The starting design is a 64-residue helical minibinder, and its target is cytosine deaminase from Oxynema.

Target sequence: MVFGSLYPFLAAIEPLPEAEILVVEGWLPDYALEAALAQFDRGNYRQLVTTGLPLARGSYLVEYRDFATLAAATLAAVGADRDRLVAVPGPAVMKDRTYASAVALREWSIATGTEVRAIDLISLGPHTRRSWLLFQLALSEIDVSVGAIAVEPMDYDPQRWWQSSAGVRSVISETIAYLYARFFQGTI

Starting binder sequence: DREAFEELLDEAENEDFKDDDDFRDFVRRFKDALQDLYDKHGFDDEDAELFEAAYDFLKSLLGE

A model of the two together, with the target as the first chain:
Amino acid sequence: MVFGSLYPFLAAIEPLPEAEILVVEGWLPDYALEAALAQFDRGNYRQLVTTGLPLARGSYLVEYRDFATLAAATLAAVGADRDRLVAVPGPAVMKDRTYASAVALREWSIATGTEVRAIDLISLGPHTRRSWLLFQLALSEIDVSVGAIAVEPMDYDPQRWWQSSAGVRSVISETIAYLYARFFQGTI
Amino acid sequence: DREAFEELLDEAENEDFKDDDDFRDFVRRFKDALQDLYDKHGFDDEDAELFEAAYDFLKSLLGE
Repeated sequence: MVFGSLYPFLAAIEPLPEAEILVVEGWLPDYALEAALAQFDRGNYRQLVTTGLPLARGSYLVEYRDFATLAAATLAAVGADRDRLVAVPGPAVMKDRTYASAVALREWSIATGTEVRAIDLISLGPHTRRSWLLFQLALSEIDVSVGAIAVEPMDYDPQRWWQSSAGVRSVISETIAYLYARFFQGTI
Repeated sequence: DREAFEELLDEAENEDFKDDDDFRDFVRRFKDALQDLYDKHGFDDEDAELFEAAYDFLKSLLGE
């Protein structure tokens, strides 16, 4: 199967040895947040940062009103060191939500005077390539290098993604989204 | 090209295909849009590998 290389391309695993901060997208499911904590504990990162945008519904009924603070609370609940854990919420936007999260991280770094040269980004499966690209675009303005670490999704077999409806939809959607980001986002 | 990809992405995210003919039409339109993108922009080595894999997969879905 020649097209078996689509998933490994999209679900990139290219961490940077010099990465100082581990960033995880807060919309990720709990199992992926746990994988992020495991990566944090294995590595030499000084901070674990969550990104994410405001919740679209139920926000009046919950303590955590955006995915960044919700993910940080989840990580703390499963054992992350609160002193090294930072939530970086982004603004509500209609389009380009991943890029908005990346911009929020850049602005946080500027506002706090955080001098970082490299980060690693954790995302979920095929979504990783486009998140990686968009974080690279946003953070290039402050000369920060971005590595990527894809967590395997649990809703299909990544090694046989073409054999399930969930896998096919995921790979097709993320290929289109990556190409859109690559050629049409961030150049405006 | 932008509008074509925006439309394809919106359709993929909505997953509102009525039947197999509707899905095959979507796949054919994506294949054509992918070819047009390649023809207009040229791809570096990584993008070329993605193009080949995606194009082959779309052909496989169409039985080609």

The binder's three helices lie against a mostly helical, largely hydrophobic face of the target. Binder helix 1 runs along target Ile176, Tyr180 and Phe184, helix 2 meets Ile172, Ile176 and Leu179, and helix 3 reaches from Phe9 and Tyr178 across to Phe3 and Trp161. At the edges, binder Glu15 forms a salt bridge with target Arg169, as do binder Asp44 and Asp47 with target Arg182.

All structures and binding outcomes here are computational estimates, and none has been measured. Each step mutates the template, meaning the best design so far, and is compared with it.

## Step 1: Phe30Arg

Phe30, in binder helix 2, packs against target Ile172 and Ile176. The predicted interaction with the target benefits from Phe30Arg, and the variant becomes the template.

Arg30 touches the same isoleucines. Arginine's aliphatic stem can cover hydrophobic surface while its charged tip stays solvated, and that flexibility may suit this spot better than a rigid ring. The whole pose also shifts: binder Phe5 trades target Leu179 and Phe184 for Tyr180, and binder Glu15 gains a backbone hydrogen bond with target Arg169. The benefit may therefore not be local.

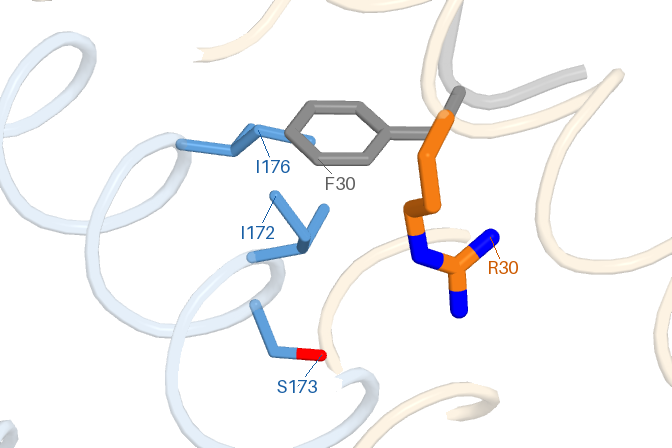
Phe30Arg beside target Ile172, Ser173 and Ile176, with the old binder laid onto the new pose, the old side chain gray, the new one orange and target residues blue. In every panel, a dashed line is a polar contact in that particular model; only those that persist from model to model count as bonds in the text.

## Step 2: Ala53Leu

Ala53, in binder helix 3, rests on target Met1 and Leu6. If Ala53Leu is introduced, binding is predicted to weaken, so the template stays.

Leu53 keeps Leu6 but exchanges Met1 for Val2, while binder Glu46 loses target Phe9 and binder Leu50 changes partners. Helix 3 probably sits too close to the target here to accept extra bulk without disturbing its neighbors.

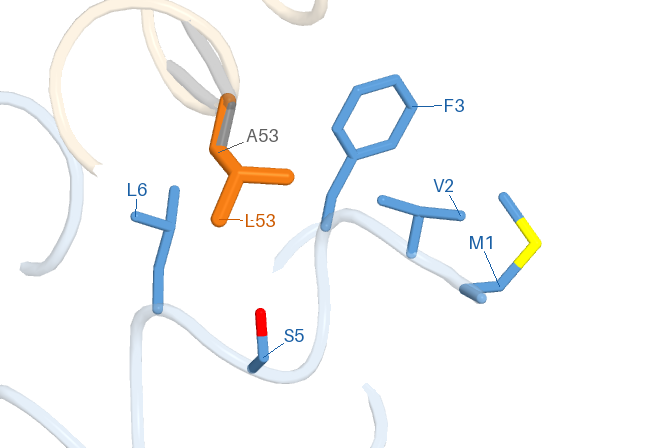
Ala53Leu with target Met1, Val2, Phe3, Ser5 and Leu6.

## Step 3: Phe57Ile

Phe57, further along binder helix 3, nestles among target Phe3, Trp161, Trp162, Val168 and Ile172. In the Phe57Ile variant, predicted recognition of the target is far poorer, and the mutation is dropped.

The complex can no longer be modelled with confidence, so there are no new contacts to read. A short, branched side chain presumably cannot fill this aromatic pocket as a flat ring does. Hydrophobicity alone does not seem to be enough.

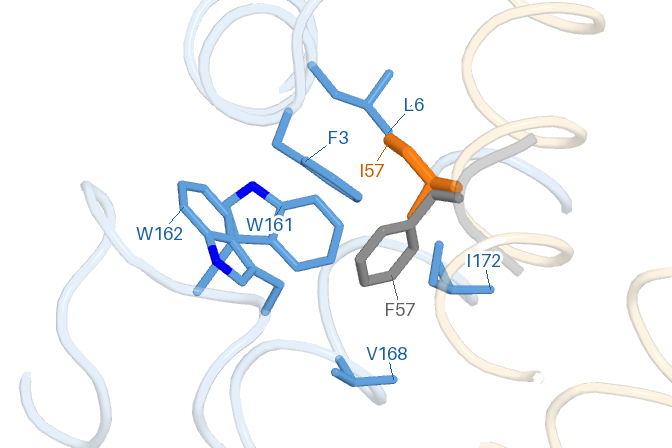
Phe57Ile among target Phe3, Leu6, Trp161, Trp162, Val168 and Ile172.

## Step 4: Phe26Trp

In the template, Phe26 of binder helix 2 leans on target Arg169. The calculations indicate that Phe26Trp favors complex formation, and it is carried forward.

Trp26 keeps Arg169 and also reaches Val168 and Ile172. The broader indole ring likely buries more of this target helix, enough to outweigh the loss of binder Glu6's hydrogen bond to target Tyr180.

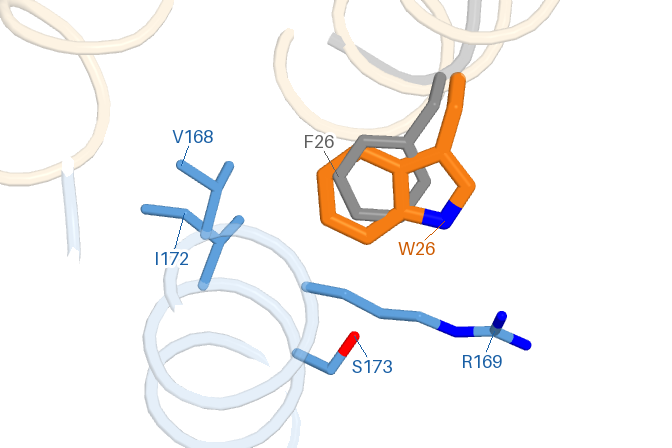
Phe26Trp against target Val168, Arg169, Ile172 and Ser173.

## Step 5: Ala12Thr

Ala12, in the loop after binder helix 1, has no stable target contact in the template. Ala12Thr is likely on par with the template in predicted binding and is not adopted.

Thr12 only grazes target Arg169, apparently burying too little to matter.

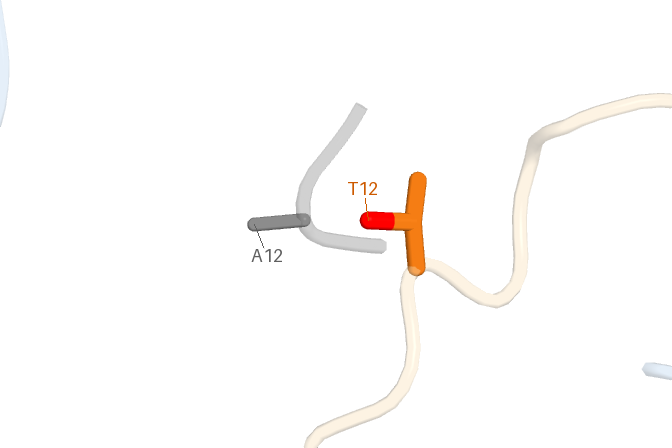
Ala12Thr, with the old binder laid onto the new pose and no target residue near enough to draw.

## Step 6: His41Phe/Gly42Pro

Both positions lie in the loop between binder helices 2 and 3. His41 packs against target Phe183, while Gly42 has no lasting contact. The modelled interaction benefits from His41Phe/Gly42Pro, and both mutations enter the template.

Phe41 now touches target Phe183 and Phe184, and Pro42 also lies on Phe183. Elsewhere, binder Glu6 regains its hydrogen bond to target Tyr180, and binder Asp44 makes a salt bridge with target Arg182. A nonpolar ring plausibly suits the phenylalanines better than histidine does, and proline may stiffen the loop. Because the mutations arrive together, neither can be credited alone.

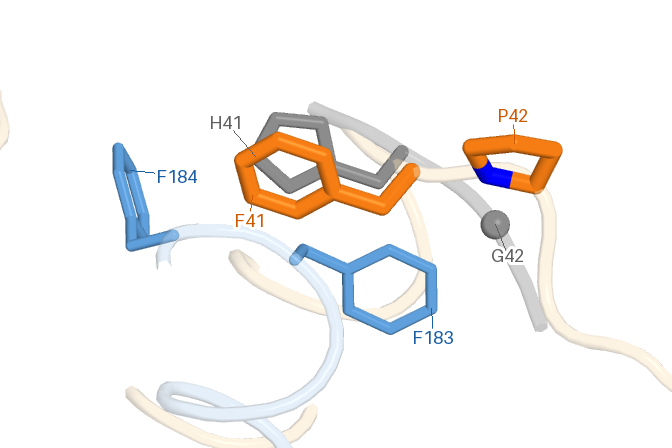
His41Phe/Gly42Pro next to target Phe183 and Phe184.

## Step 7: Asn14Gly/Asp16Pro

In the loop after binder helix 1, Asn14 makes no consistent contact and Asp16 brushes target Arg169. With Asn14Gly/Asp16Pro, binding is expected to stay about the same, and the template is kept.

Both new residues only skim Arg169. Glycine and proline change backbone flexibility, but these positions seem too peripheral for that to register.

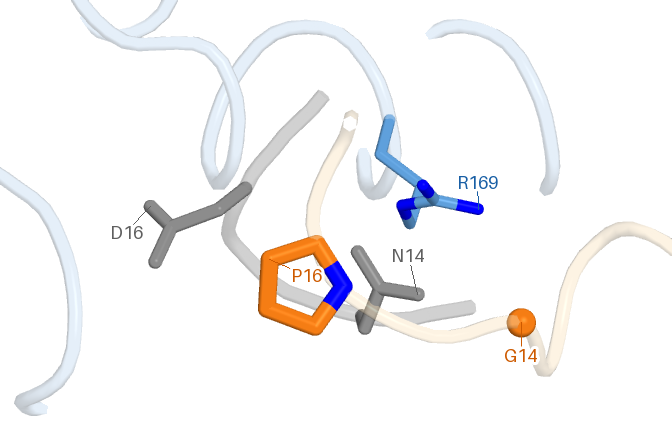
Asn14Gly/Asp16Pro near target Arg169.

## Step 8: Glu7Val

Glu7, in binder helix 1, does not engage the target. Predicted recognition is intact in the Glu7Val variant, which is not taken forward.

Val7 finds no partner either, so its hydrophobic surface presumably has nothing to bury. Binder Arg2 and Glu6 lose packing against target Phe184 and Tyr180, respectively, at no evident cost.

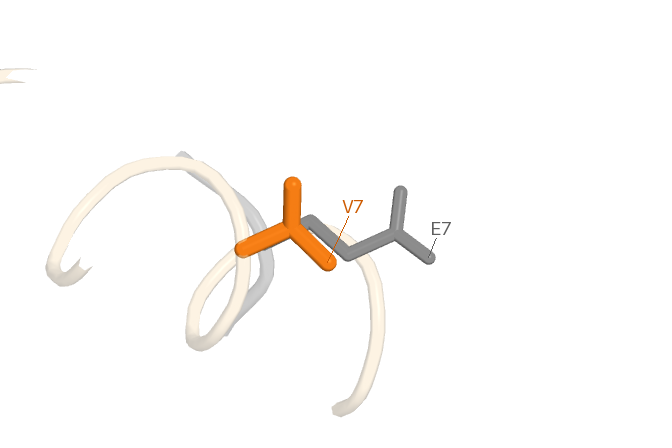
Glu7Val, with no target residue near enough to draw.

## Step 9: Asp1Met

Asp1, at the binder's N-terminus, has no steady partner in the template. The calculations find Asp1Met neutral toward complex formation, so Asp1 remains.

Binder Met1 packs against target Phe184, while binder Leu50 loses target Leu179. The changes may cancel, or a contact from a mobile chain end may simply be worth little.

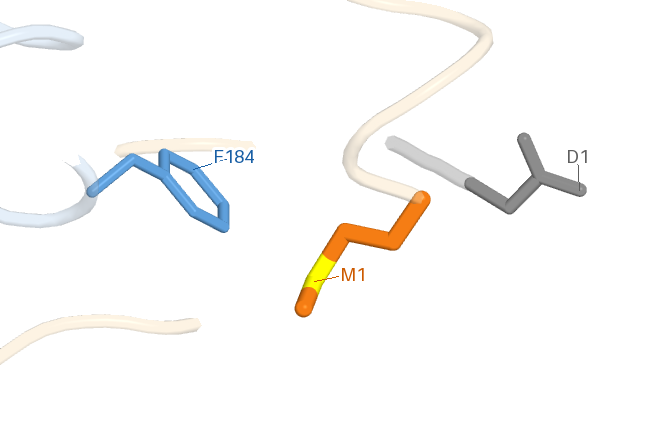
Asp1Met beside target Phe184.

## Step 10: Asp44Ser

Asp44, in the loop before binder helix 3, forms a salt bridge with target Arg182. Asp44Ser is predicted to bind about as well as the template, which stands.

Ser44 scarcely reaches Arg182, and the bridge is gone. Exposed salt bridges often contribute little because water competes for both charges, and binder Asp47 may be a sufficient partner for this arginine.

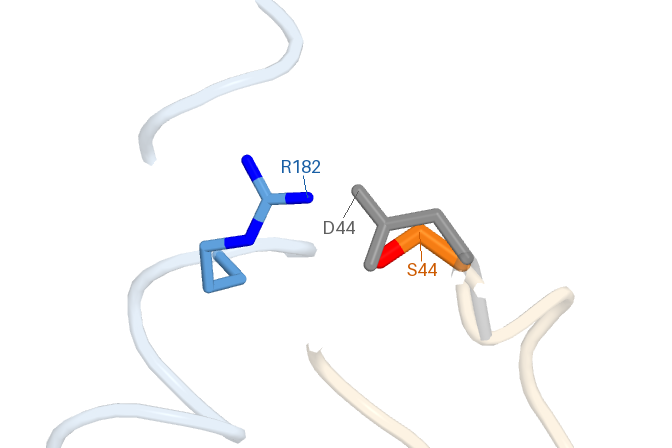
Asp44Ser near target Arg182.

## Step 11: Phe23Arg/Asp36Ala

In binder helix 2, Phe23 touches target Val168, and Asp36 has no regular target contact. The predicted interaction is unaffected by Phe23Arg/Asp36Ala, and neither mutation is retained.

Neither new residue settles against the target, though binder Asp16 gains a hydrogen bond to target Ser165. The Phe23 contact appears dispensable, perhaps because binder Trp26 and Phe57 also cover Val168 in the template.

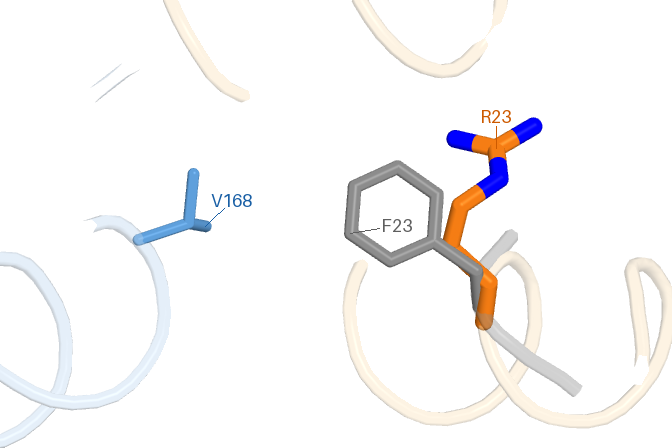
Phe23Arg near target Val168.

## Step 12: Trp26Ser

Binder Trp26 lies across target Val168, Arg169 and Ile172. If Trp26Ser is introduced, binding is predicted to weaken greatly, so tryptophan stays.

Ser26 no longer holds any contact with the target. Binder Glu15, Phe17 and Pro42 also lose contacts, and a new hydrogen bond from binder Arg30 to target Ser173 does not compensate. The predicted order at position 26 is tryptophan, phenylalanine, then serine, which suggests that the area of the ring is what counts.

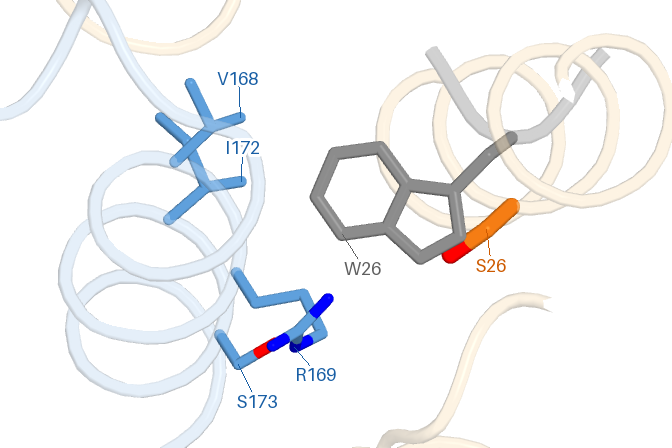
Trp26Ser with target Val168, Arg169, Ile172 and Ser173.

## Step 13: Asn14Gly/Arg30Tyr

Binder Asn14 has no stable contact, while Arg30 lies on target Ile172 and Ile176. In the Asn14Gly/Arg30Tyr variant, modelled recognition is poorer, and the template is unchanged.

Gly14 grazes target Arg169, and Tyr30 keeps both isoleucines and adds Ser173, so the contacts do not explain the decline. Tyr30 is the likelier cause, since Asn14Gly was tolerated in step 7 and the other aromatic at position 30, phenylalanine, also trailed arginine. Neither mutation is tested alone, however.

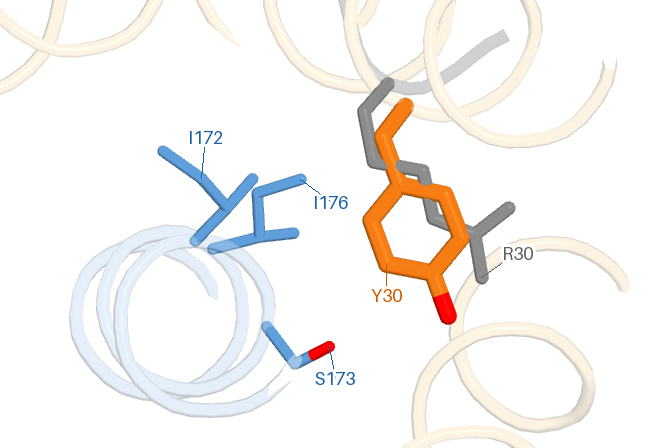
Arg30Tyr against target Ile172, Ser173 and Ile176.

## Step 14: Asp16Pro

Binder Asp16, in light contact with target Arg169, is now mutated on its own. The calculations indicate that Asp16Pro is neutral toward complex formation, and it is set aside.

Pro16 has no persistent contact. Binder Asp10 gains a salt bridge with target Arg97, and binder Glu13 a backbone hydrogen bond with target Arg169. As in step 10, polar contacts at the rim seem to carry little weight.

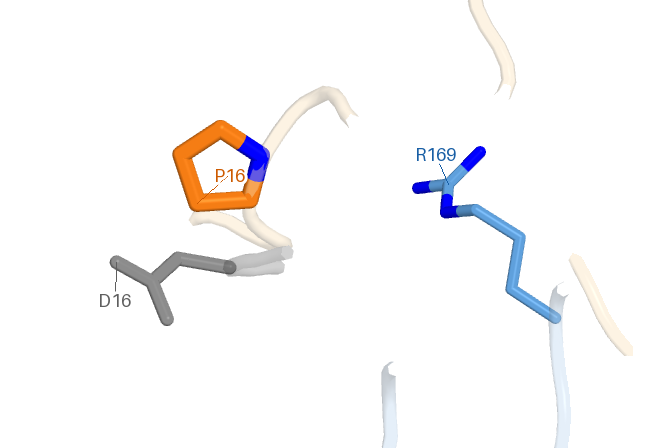
Asp16Pro near target Arg169.

## Step 15: Asp36Ala

Binder Asp36, in helix 2 and clear of the target, is also mutated singly. Asp36Ala likely matches the template in predicted binding and is not kept.

Ala36 stays clear of the target too. That this mutation is neutral alone suggests that it was not masking an effect of Phe23Arg in step 11.

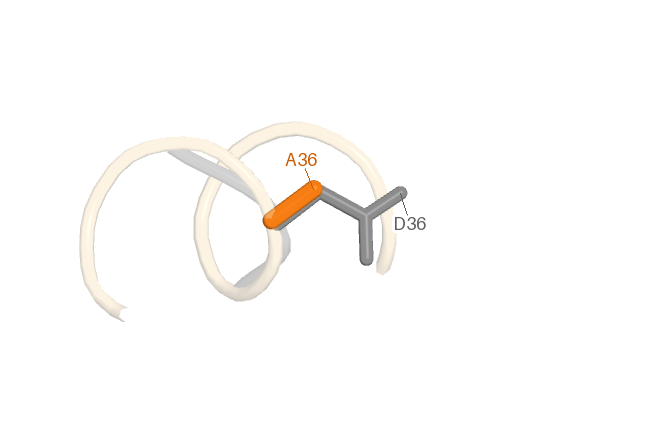
Asp36Ala, with no target residue near enough to draw.

## Step 16: Ala12Thr

Binder Ala12 still lacks a steady contact, and Ala12Thr is now tried on the template containing Phe41 and Pro42. The computed interaction is unaffected, so Ala12 remains.

This time Thr12 hydrogen-bonds to target Ser173. The bond probably just replaces ones that both hydroxyls could make with water.

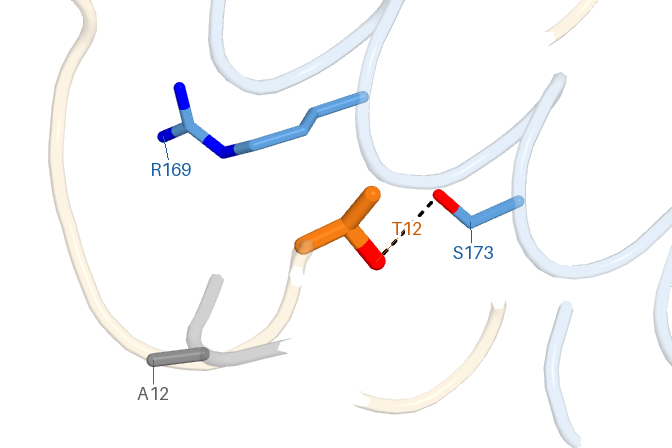
Ala12Thr near target Arg169 and Ser173, with the old binder laid onto the new pose.

## What this target wants

The best design is the template from step 6, carrying Phe26Trp/Phe30Arg/His41Phe/Gly42Pro. It is predicted to bind far better than the starting design, with a confidently modelled interface.

Final binder sequence: DREAFEELLDEAENEDFKDDDDFRDWVRRRKDALQDLYDKFPFDDEDAELFEAAYDFLKSLLGE

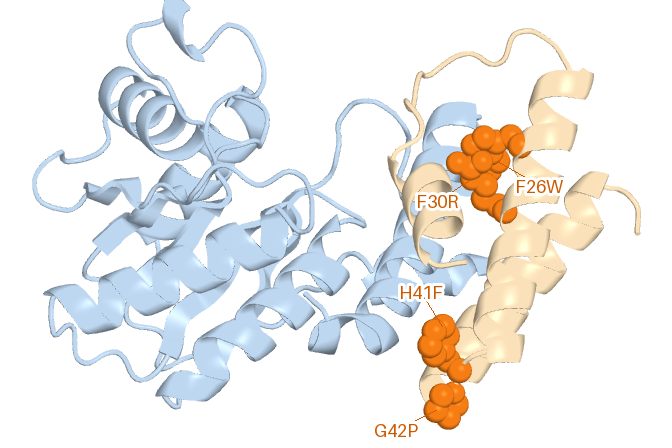
The whole final complex, with the target pale blue, the binder pale orange and side chains that differ from the start as orange spheres.

The predictions favor well-fitted cover of the target's hydrophobic face. Two binder aromatics appear to anchor it: Phe57 in the pocket formed by target Phe3, Trp161, Trp162, Val168 and Ile172, and Trp26 across target Val168, Arg169 and Ile172. They also favor a long, flexible arginine at binder position 30, a small side chain at 53, and the Phe41/Pro42 pair against target Phe183 and Phe184. Binder Phe5, Leu9, Leu37, Phe43 and Leu50 supply further packing, and Arg2, Glu6 and Asp47 make polar contacts with target Tyr180 and Arg182, but none of these is tested by mutation.

The predictions argue against shrinking either anchor, adding bulk at position 53 and, less certainly, placing an aromatic ring at 30. The changes tried at binder positions 1, 7, 12, 16, 23, 36 and 44 make little predicted difference, so the fit of the central side chains deserves more attention than extra contacts at the rim.